Designing a minibinder for a Burkholderiales Ppx/GppA protein

The target was a Ppx/GppA phosphatase domain-containing protein from Burkholderiales.

Target sequence: MTVQTTFQLGTDTSTVLCTEDGRVVLEQELPLGTASLARQWMRYTPPTPLDIEHAIEQVEDVVMPLAAKLVRTDQLQLRGPGAALILQGVGAAPGAVLRWSLDDVEDLFNRLAMVSQGRPSGQEALPTEPQFYAAMVILRECLHHLRFAKVVVQAG

Starting binder sequence: LAHLYPFLSPEMKRYYDFFQAAIDAVRAEGRESGDEAEAERHVARFERRFLRFLAAHRRDRAAKGLLQ

Structure prediction before any mutation:
Amino acid sequence: MTVQTTFQLGTDTSTVLCTEDGRVVLEQELPLGTASLARQWMRYTPPTPLDIEHAIEQVEDVVMPLAAKLVRTDQLQLRGPGAALILQGVGAAPGAVLRWSLDDVEDLFNRLAMVSQGRPSGQEALPTEPQFYAAMVILRECLHHLRFAKVVVQAG
Amino acid sequence: LAHLYPFLSPEMKRYYDFFQAAIDAVRAEGRESGDEAEAERHVARFERRFLRFLAAHRRDRAAKGLLQ
Repeated sequence: MTVQTTFQLGTDTSTVLCTEDGRVVLEQELPLGTASLARQWMRYTPPTPLDIEHAIEQVEDVVMPLAAKLVRTDQLQLRGPGAALILQGVGAAPGAVLRWSLDDVEDLFNRLAMVSQGRPSGQEALPTEPQFYAAMVILRECLHHLRFAKVVVQAG
Repeated sequence: LAHLYPFLSPEMKRYYDFFQAAIDAVRAEGRESGDEAEAERHVARFERRFLRFLAAHRRDRAAKGLLQ
């Protein structure tokens, strides 16, 4: 049996699709998008810690009820314009497929959190745009609350 | 929550510092607006979320054979 969960991260909304042996067992639209979340809560560039905590609270409220509806699997597939935004922001080659653990995502989030406080985050610059922060917040909250161990990030 | 700080993993200490900056901002806004009671309700919401995250972090570390 092959269970696959795809999060299509859009600009204004997102769609969670869960399949079991190719058969759709869940398809749900969520009011979470990179632009919509950023517009609502991320007042500054780079976003402040308060901006980020507001966004986290919103994503948690939307995502937590979904946990009971999902068939459990270890890997999330992240797709759509938000996935493309993440790939571009980390300097990935066009058409790249990134495979991240939960720890990899948390490390990247911590670098964003440091930048939001005016602290150095490392040698490589990260985007400071609110939509990049929004995409990372959505991804991070999904992995934690929906209990995924890893994610495949791919445009499309 | 400051009493927890010495017992946090290095990762959680960094997240605590970020979280504290957000809390300080909520309180500053409450002082400027004169609505300090609402600010403290907001702080309480953020603190509950921090504690949920800390509990999840500790469960994950325990499952991997790490303690903290």

Every structure and binding outcome described here was computed rather than measured.

With p.Arg49Asn and p.Lys64Asn in the binder's third helix, predicted binding weakened sharply against the starting design, which remained the baseline. Arg49 had formed a salt bridge with target Glu53 and lain against Ile56, Glu57 and Glu60, while Lys64 had paired with target Asp103. The candidate could not be placed reliably. Losing positive charge beside these acidic residues probably hurt, though neither change was isolated.

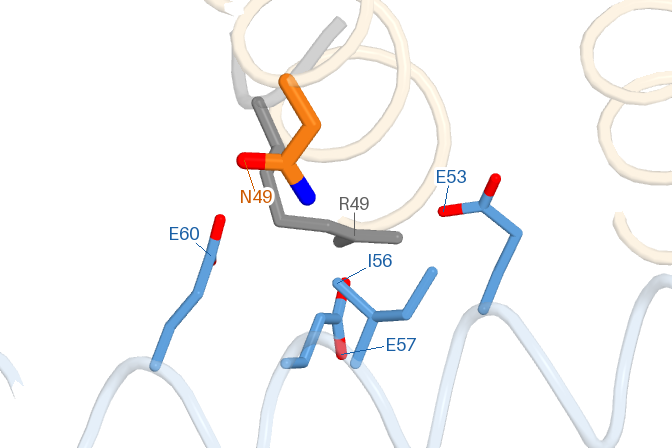
Binder p.Arg49Asn near target Glu53, Ile56, Glu57 and Glu60, with the old side chain gray, the new one orange and target residues blue. Only one of the repeated predictions is pictured each time, with dashes for its possible hydrogen bonds; the text counts only contacts that most of the models share.

The p.Arg45Asn candidate was expected to bind about as tightly as the baseline. On the third helix, Asn45 replaced a salt bridge to target Glu57 with a hydrogen bond, while binder Asp17 gained a salt bridge to target Arg119. The charge at position 45 therefore seemed dispensable, but the change was not kept.

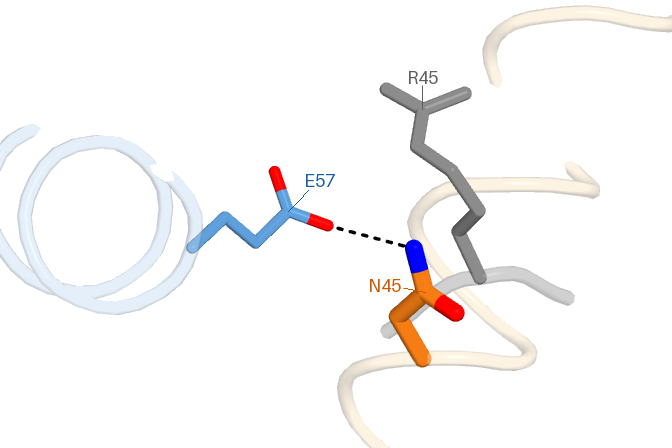
Binder p.Arg45Asn beside target Glu57.

Swapped into the baseline, p.His42Tyr and p.Arg45Tyr severely impaired modelled binding and were dropped. Binder His42 had only grazed target His54 and Glu57, the partner of binder Arg45. No dependable complex emerged. Since asparagine had been tolerated at position 45, the bulky rings were a likelier problem than the lost charge.

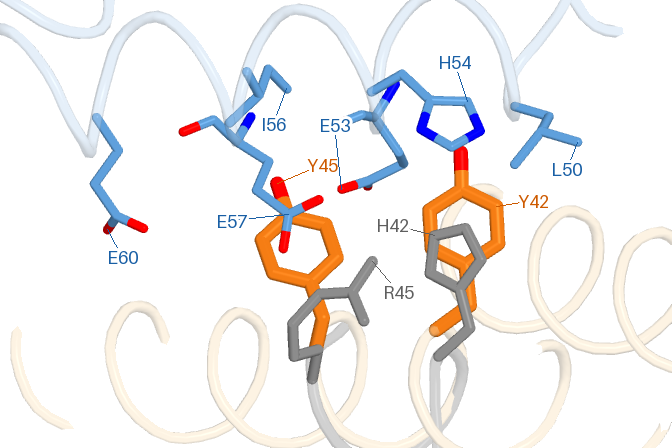
Binder p.His42Tyr and p.Arg45Tyr near target Glu53, His54, Glu57 and Glu60.

For p.Glu11Tyr and p.Tyr15Gln, both in the second helix, predicted affinity declined, and the baseline stood. Glu11 had made no lasting contact, and Tyr15 had only brushed target Glu53, Ile56, Phe109 and Arg140. The candidate's placement was uncertain, and those faint contacts did not explain the loss.

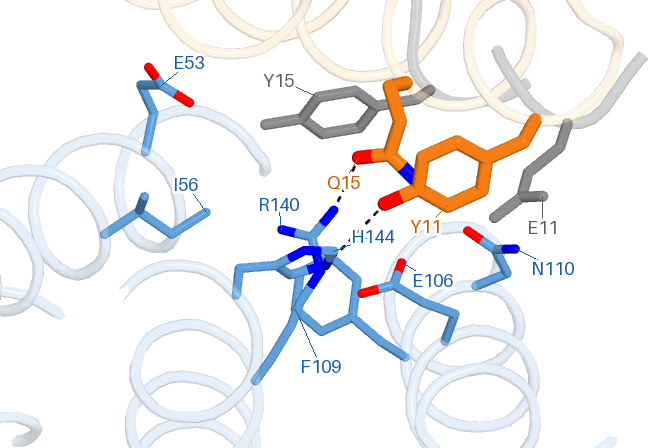
Binder p.Glu11Tyr and p.Tyr15Gln near target Glu106, Phe109, Asn110 and Arg140.

With p.Arg49Val and p.Lys64Arg, computed binding fell steeply, leaving no trustworthy arrangement, and the pair was set aside. Arginine preserved the positive charge that had faced target Asp103. Suspicion thus fell on the short, neutral valine, which could not replace the salt bridge from binder Arg49 to target Glu53.

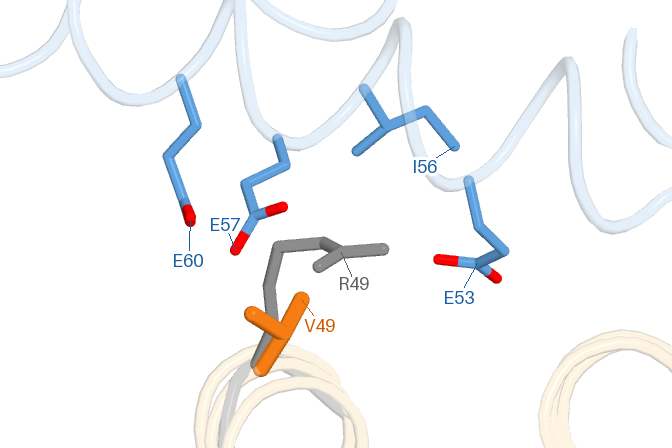
Binder p.Arg49Val near target Glu53, Ile56, Glu57 and Glu60.

The p.Phe46Lys candidate was expected to bind far more weakly than the baseline and was discarded. From the third helix, Phe46 had rested against target Leu50, Glu53, His54 and Glu57. With lysine there, the binder could not be positioned with confidence. Despite the nearby glutamates, this spot seemed to need a broad nonpolar surface more than another positive charge.

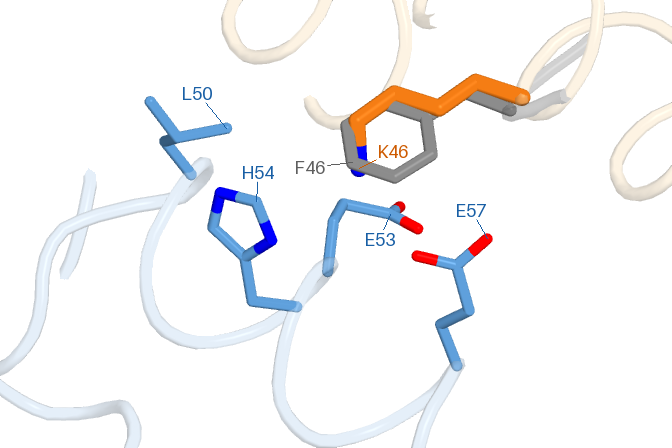
Binder p.Phe46Lys near target Leu50, Glu53, His54 and Glu57.

Introduced together, p.Ala22Phe and p.Arg49Lys left predicted binding about level with the baseline. The binder sat differently, with Phe22 on its second helix reaching target Ile52 and Ala113 as well as alanine's partners, Pro49 and Glu53. Lys49 paired with target Glu60 and Glu141 instead of Glu53, but lay near the target's like-charged Arg140. Keeping a positive charge at binder position 49 may have helped preserve binding. Neither change was retained.

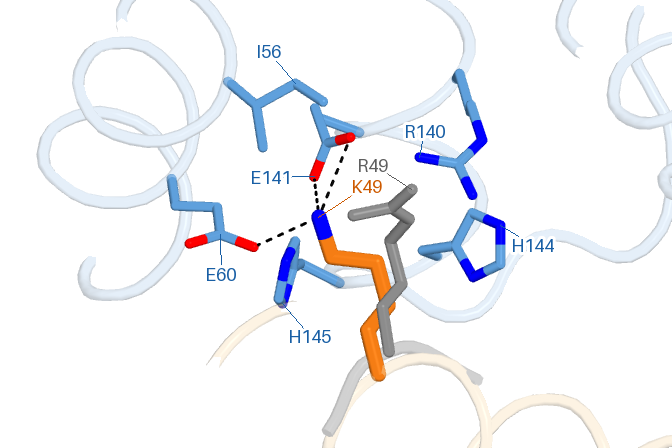
Binder p.Arg49Lys near target Glu60, Arg140 and Glu141.

For p.Phe53Tyr, predicted affinity improved greatly, and the candidate became the baseline. Tyr53, on the third helix, kept the ring contacts with target Arg140 and His144 and added hydrogen bonds to Glu141 and His145. Its hydroxyl group probably suited this polar patch better than a bare ring. Other contacts shifted too: binder Asp17 gained a salt bridge to target Arg119, while binder Glu29 lost one to target Arg43.

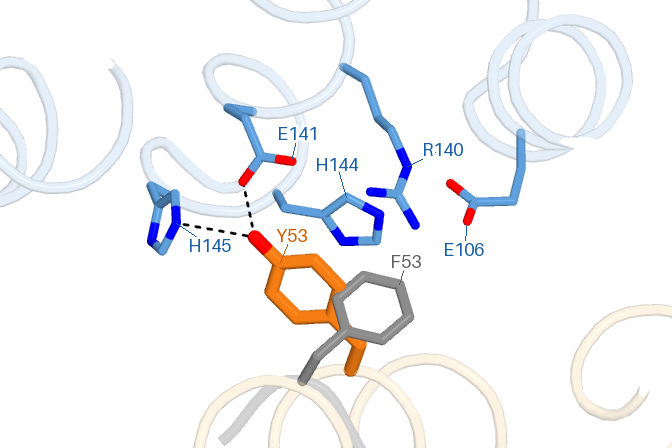
Binder p.Phe53Tyr near target Arg140, Glu141, His144 and His145.

With p.Ala22Glu and p.Arg52Lys, modelled binding weakened drastically, and the baseline was unchanged. Ala22 had touched target Glu53, and Arg52, on the third helix, had formed a salt bridge with target Glu60. No reliable complex was obtained. A glutamate beside target Glu53 could have caused repulsion, although the shorter reach of lysine might also have mattered.

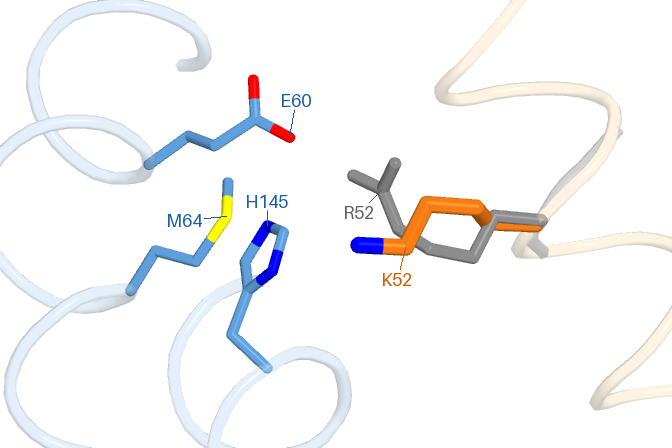
Binder p.Arg52Lys near target Glu60, Met64 and His145.

The candidate carrying p.Phe18Gln and p.Val26Tyr, both in the second helix, was expected to bind much more weakly than the baseline and was not kept. Phe18 had nestled among target Pro49, Ile52, Ile56, Phe109 and Ala113, whereas Val26 had scarcely reached target Leu50. The new arrangement was uncertain. Polar glutamine was probably a poor match for that hydrophobic patch, but crowding by tyrosine could not be excluded.

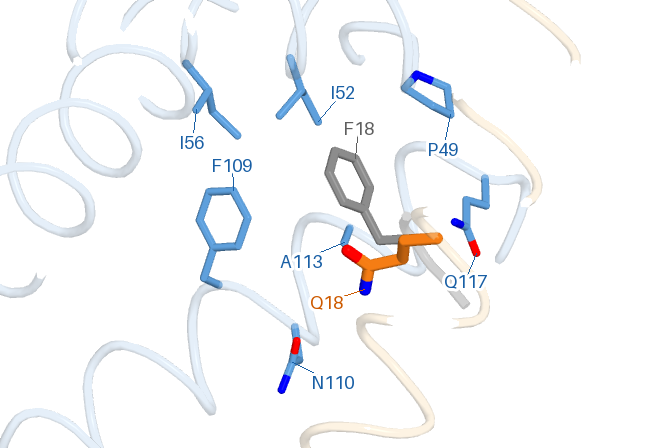
Binder p.Phe18Gln near target Pro49, Ile52, Ile56, Phe109 and Ala113.

Swapped into the baseline, p.Arg14Val and p.Arg52Phe boosted predicted binding, and both were carried forward. On the second helix, Val14 kept arginine's contact with target Asn110 and added Met114. Phe52 gave up the salt bridge to target Glu60 and settled against His144 and His145. The added nonpolar contact plausibly outweighed the lost charge pair, though the gain could not be assigned to either change.

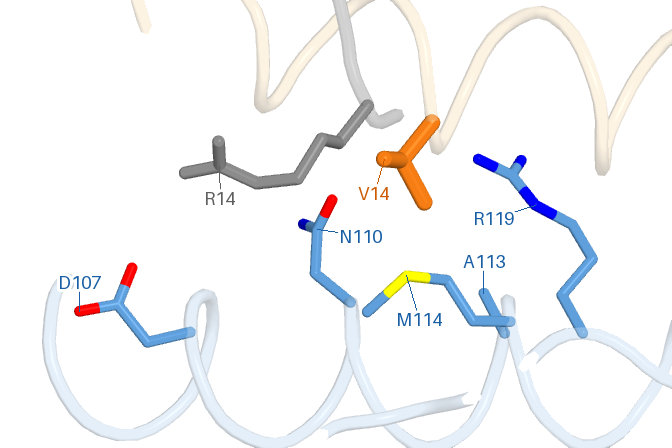
Binder p.Arg14Val near target Asn110 and Met114.

For p.Tyr15Gln and p.Asp60Arg, computed affinity improved, and the pair joined the baseline. Where Tyr15 had leaned on target Phe109, Gln15 formed hydrogen bonds with target Glu106, Asn110 and Arg140. On the third helix, Asp60 had sat near the like-charged target Asp103, whereas Arg60 formed a salt bridge with it and touched Leu102. Either change could have helped. Gln15 had also appeared in a candidate predicted to bind more weakly, but with a different companion change and baseline.

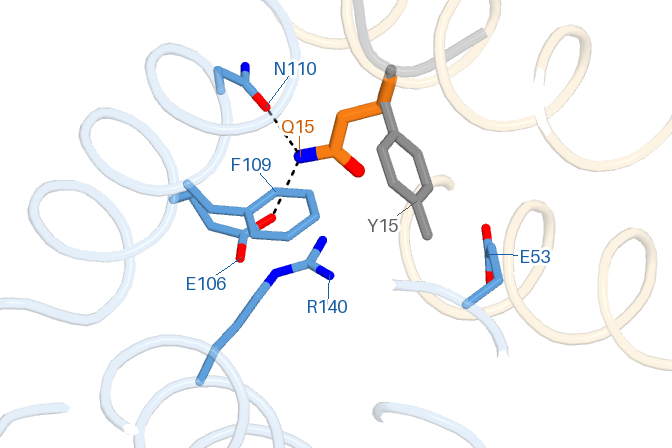
Binder p.Tyr15Gln near target Glu106, Phe109, Asn110 and Arg140.

With p.Lys64Arg alone, predicted binding held steady, and the baseline kept its lysine. Both side chains formed a salt bridge with target Asp103, so either positive residue seemed adequate. This supported the earlier suspicion that p.Arg49Val had caused the loss when the two were combined.

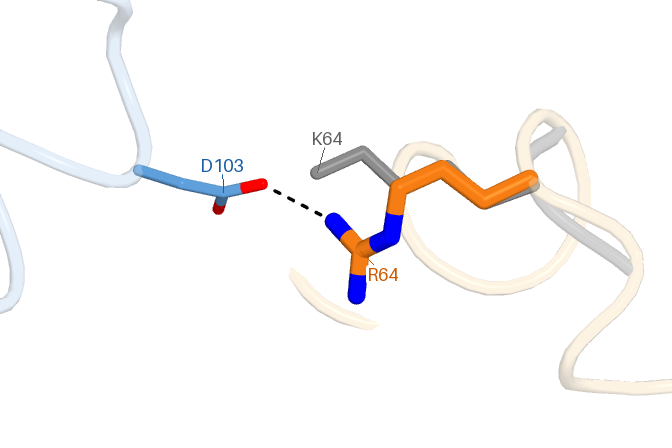
Binder p.Lys64Arg beside target Asp103.

The candidate with p.Phe18Met and p.Phe52Gln was expected to bind about as tightly as the baseline and did not replace it. Met18 preserved the contacts with target Pro49, Ile52, Glu53, Phe109 and Ala113, suggesting that hydrophobic bulk mattered more there than an aromatic ring. Gln52 lost the close contact with the target's histidines and only skimmed Glu60 and His145. The contacts did not explain why that cost so little.

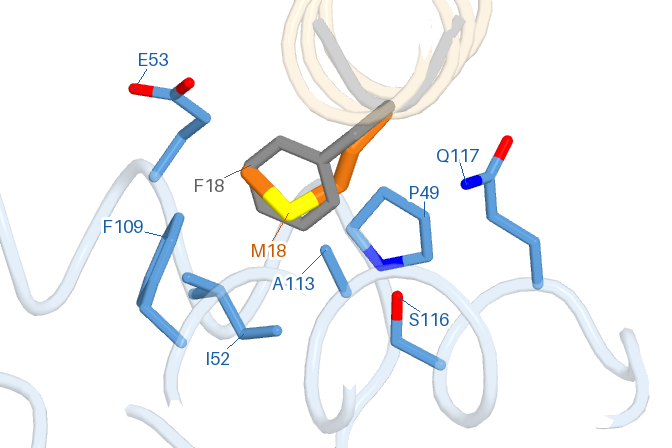
Binder p.Phe18Met near target Pro49, Ile52, Glu53, Phe109 and Ala113.

Added to the baseline, p.Glu11Arg and p.Asp17His made no clear difference to modelled binding and were left out. Arg11 gained salt bridges to target Asp103 and Asp107, while His17, also on the second helix, lost aspartate's bridge to target Arg119. Their backbone hydrogen bonds to target Asn110 and Gln117, respectively, persisted. The gains and the loss may have cancelled.

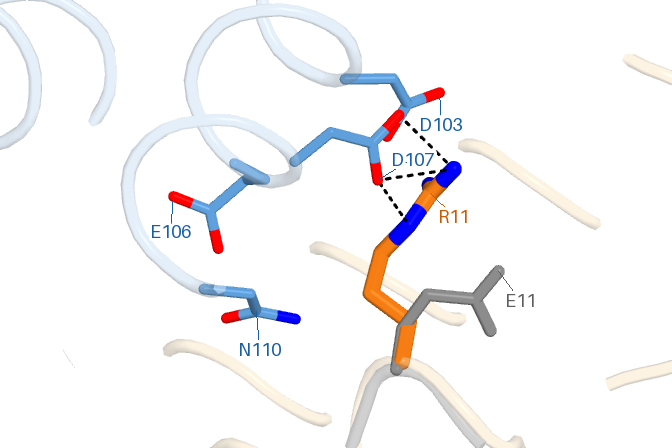
Binder p.Glu11Arg near target Asp103, Asp107 and Asn110.

For p.Phe19Leu in the second helix and p.Ala56Pro in the third, predicted affinity showed no real departure from the baseline, and neither was adopted. Both residues at position 19 only grazed target Glu53. Ala56 had brushed target His144, and Pro56 made no lasting contact. Such marginal roles probably explained the tolerance, even though proline often disrupts helices.

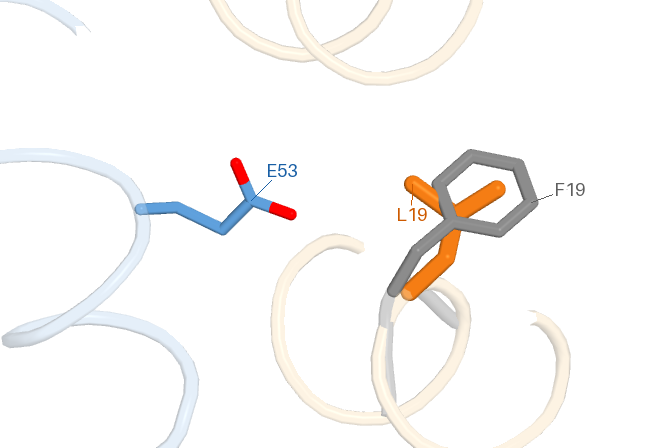
Binder p.Phe19Leu beside target Glu53.

The best design overall carried p.Arg14Val, p.Tyr15Gln, p.Arg52Phe, p.Phe53Tyr and p.Asp60Arg. It was predicted to bind far better than the starting design, with a confidently modelled interface.

Final binder sequence: LAHLYPFLSPEMKVQYDFFQAAIDAVRAEGRESGDEAEAERHVARFERRFLFYLAAHRRRRAAKGLLQ

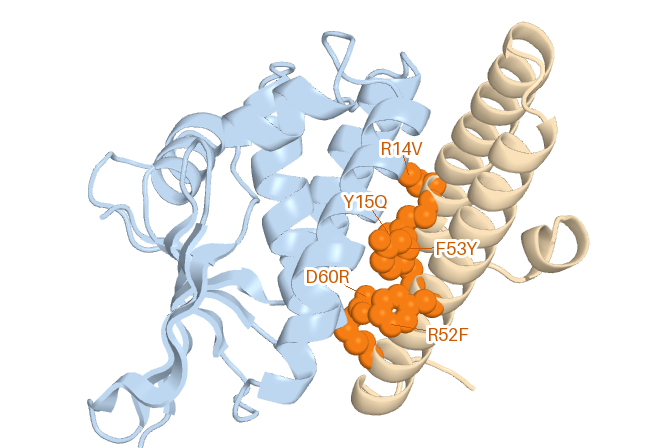
The final complex, with the target pale blue, the binder pale orange and side chains that differ from the start as orange spheres.

The predictions favored a binder whose second and third helices combined nonpolar anchors with well-placed polar groups. At binder position 18, that meant phenylalanine or methionine against target Pro49, Ile52, Phe109 and Ala113, and at 46, phenylalanine against target Leu50. Tyrosine at 53, offering both a ring and a hydroxyl near target Arg140, Glu141 and His144, gave the only gain traced to a single change. Positive residues were favored at 49, facing the target's glutamates, and at 60 and 64, facing target Asp103. Binder Val14, Gln15 and Phe52 belonged to improved candidates, though like Arg60 they were never tested alone.

The predictions disfavored lysine at binder position 46. On the less certain evidence of paired changes, they also argued against short neutral residues at 49, glutamine at 18, glutamate at 22, and tyrosines at 42 and 45 together.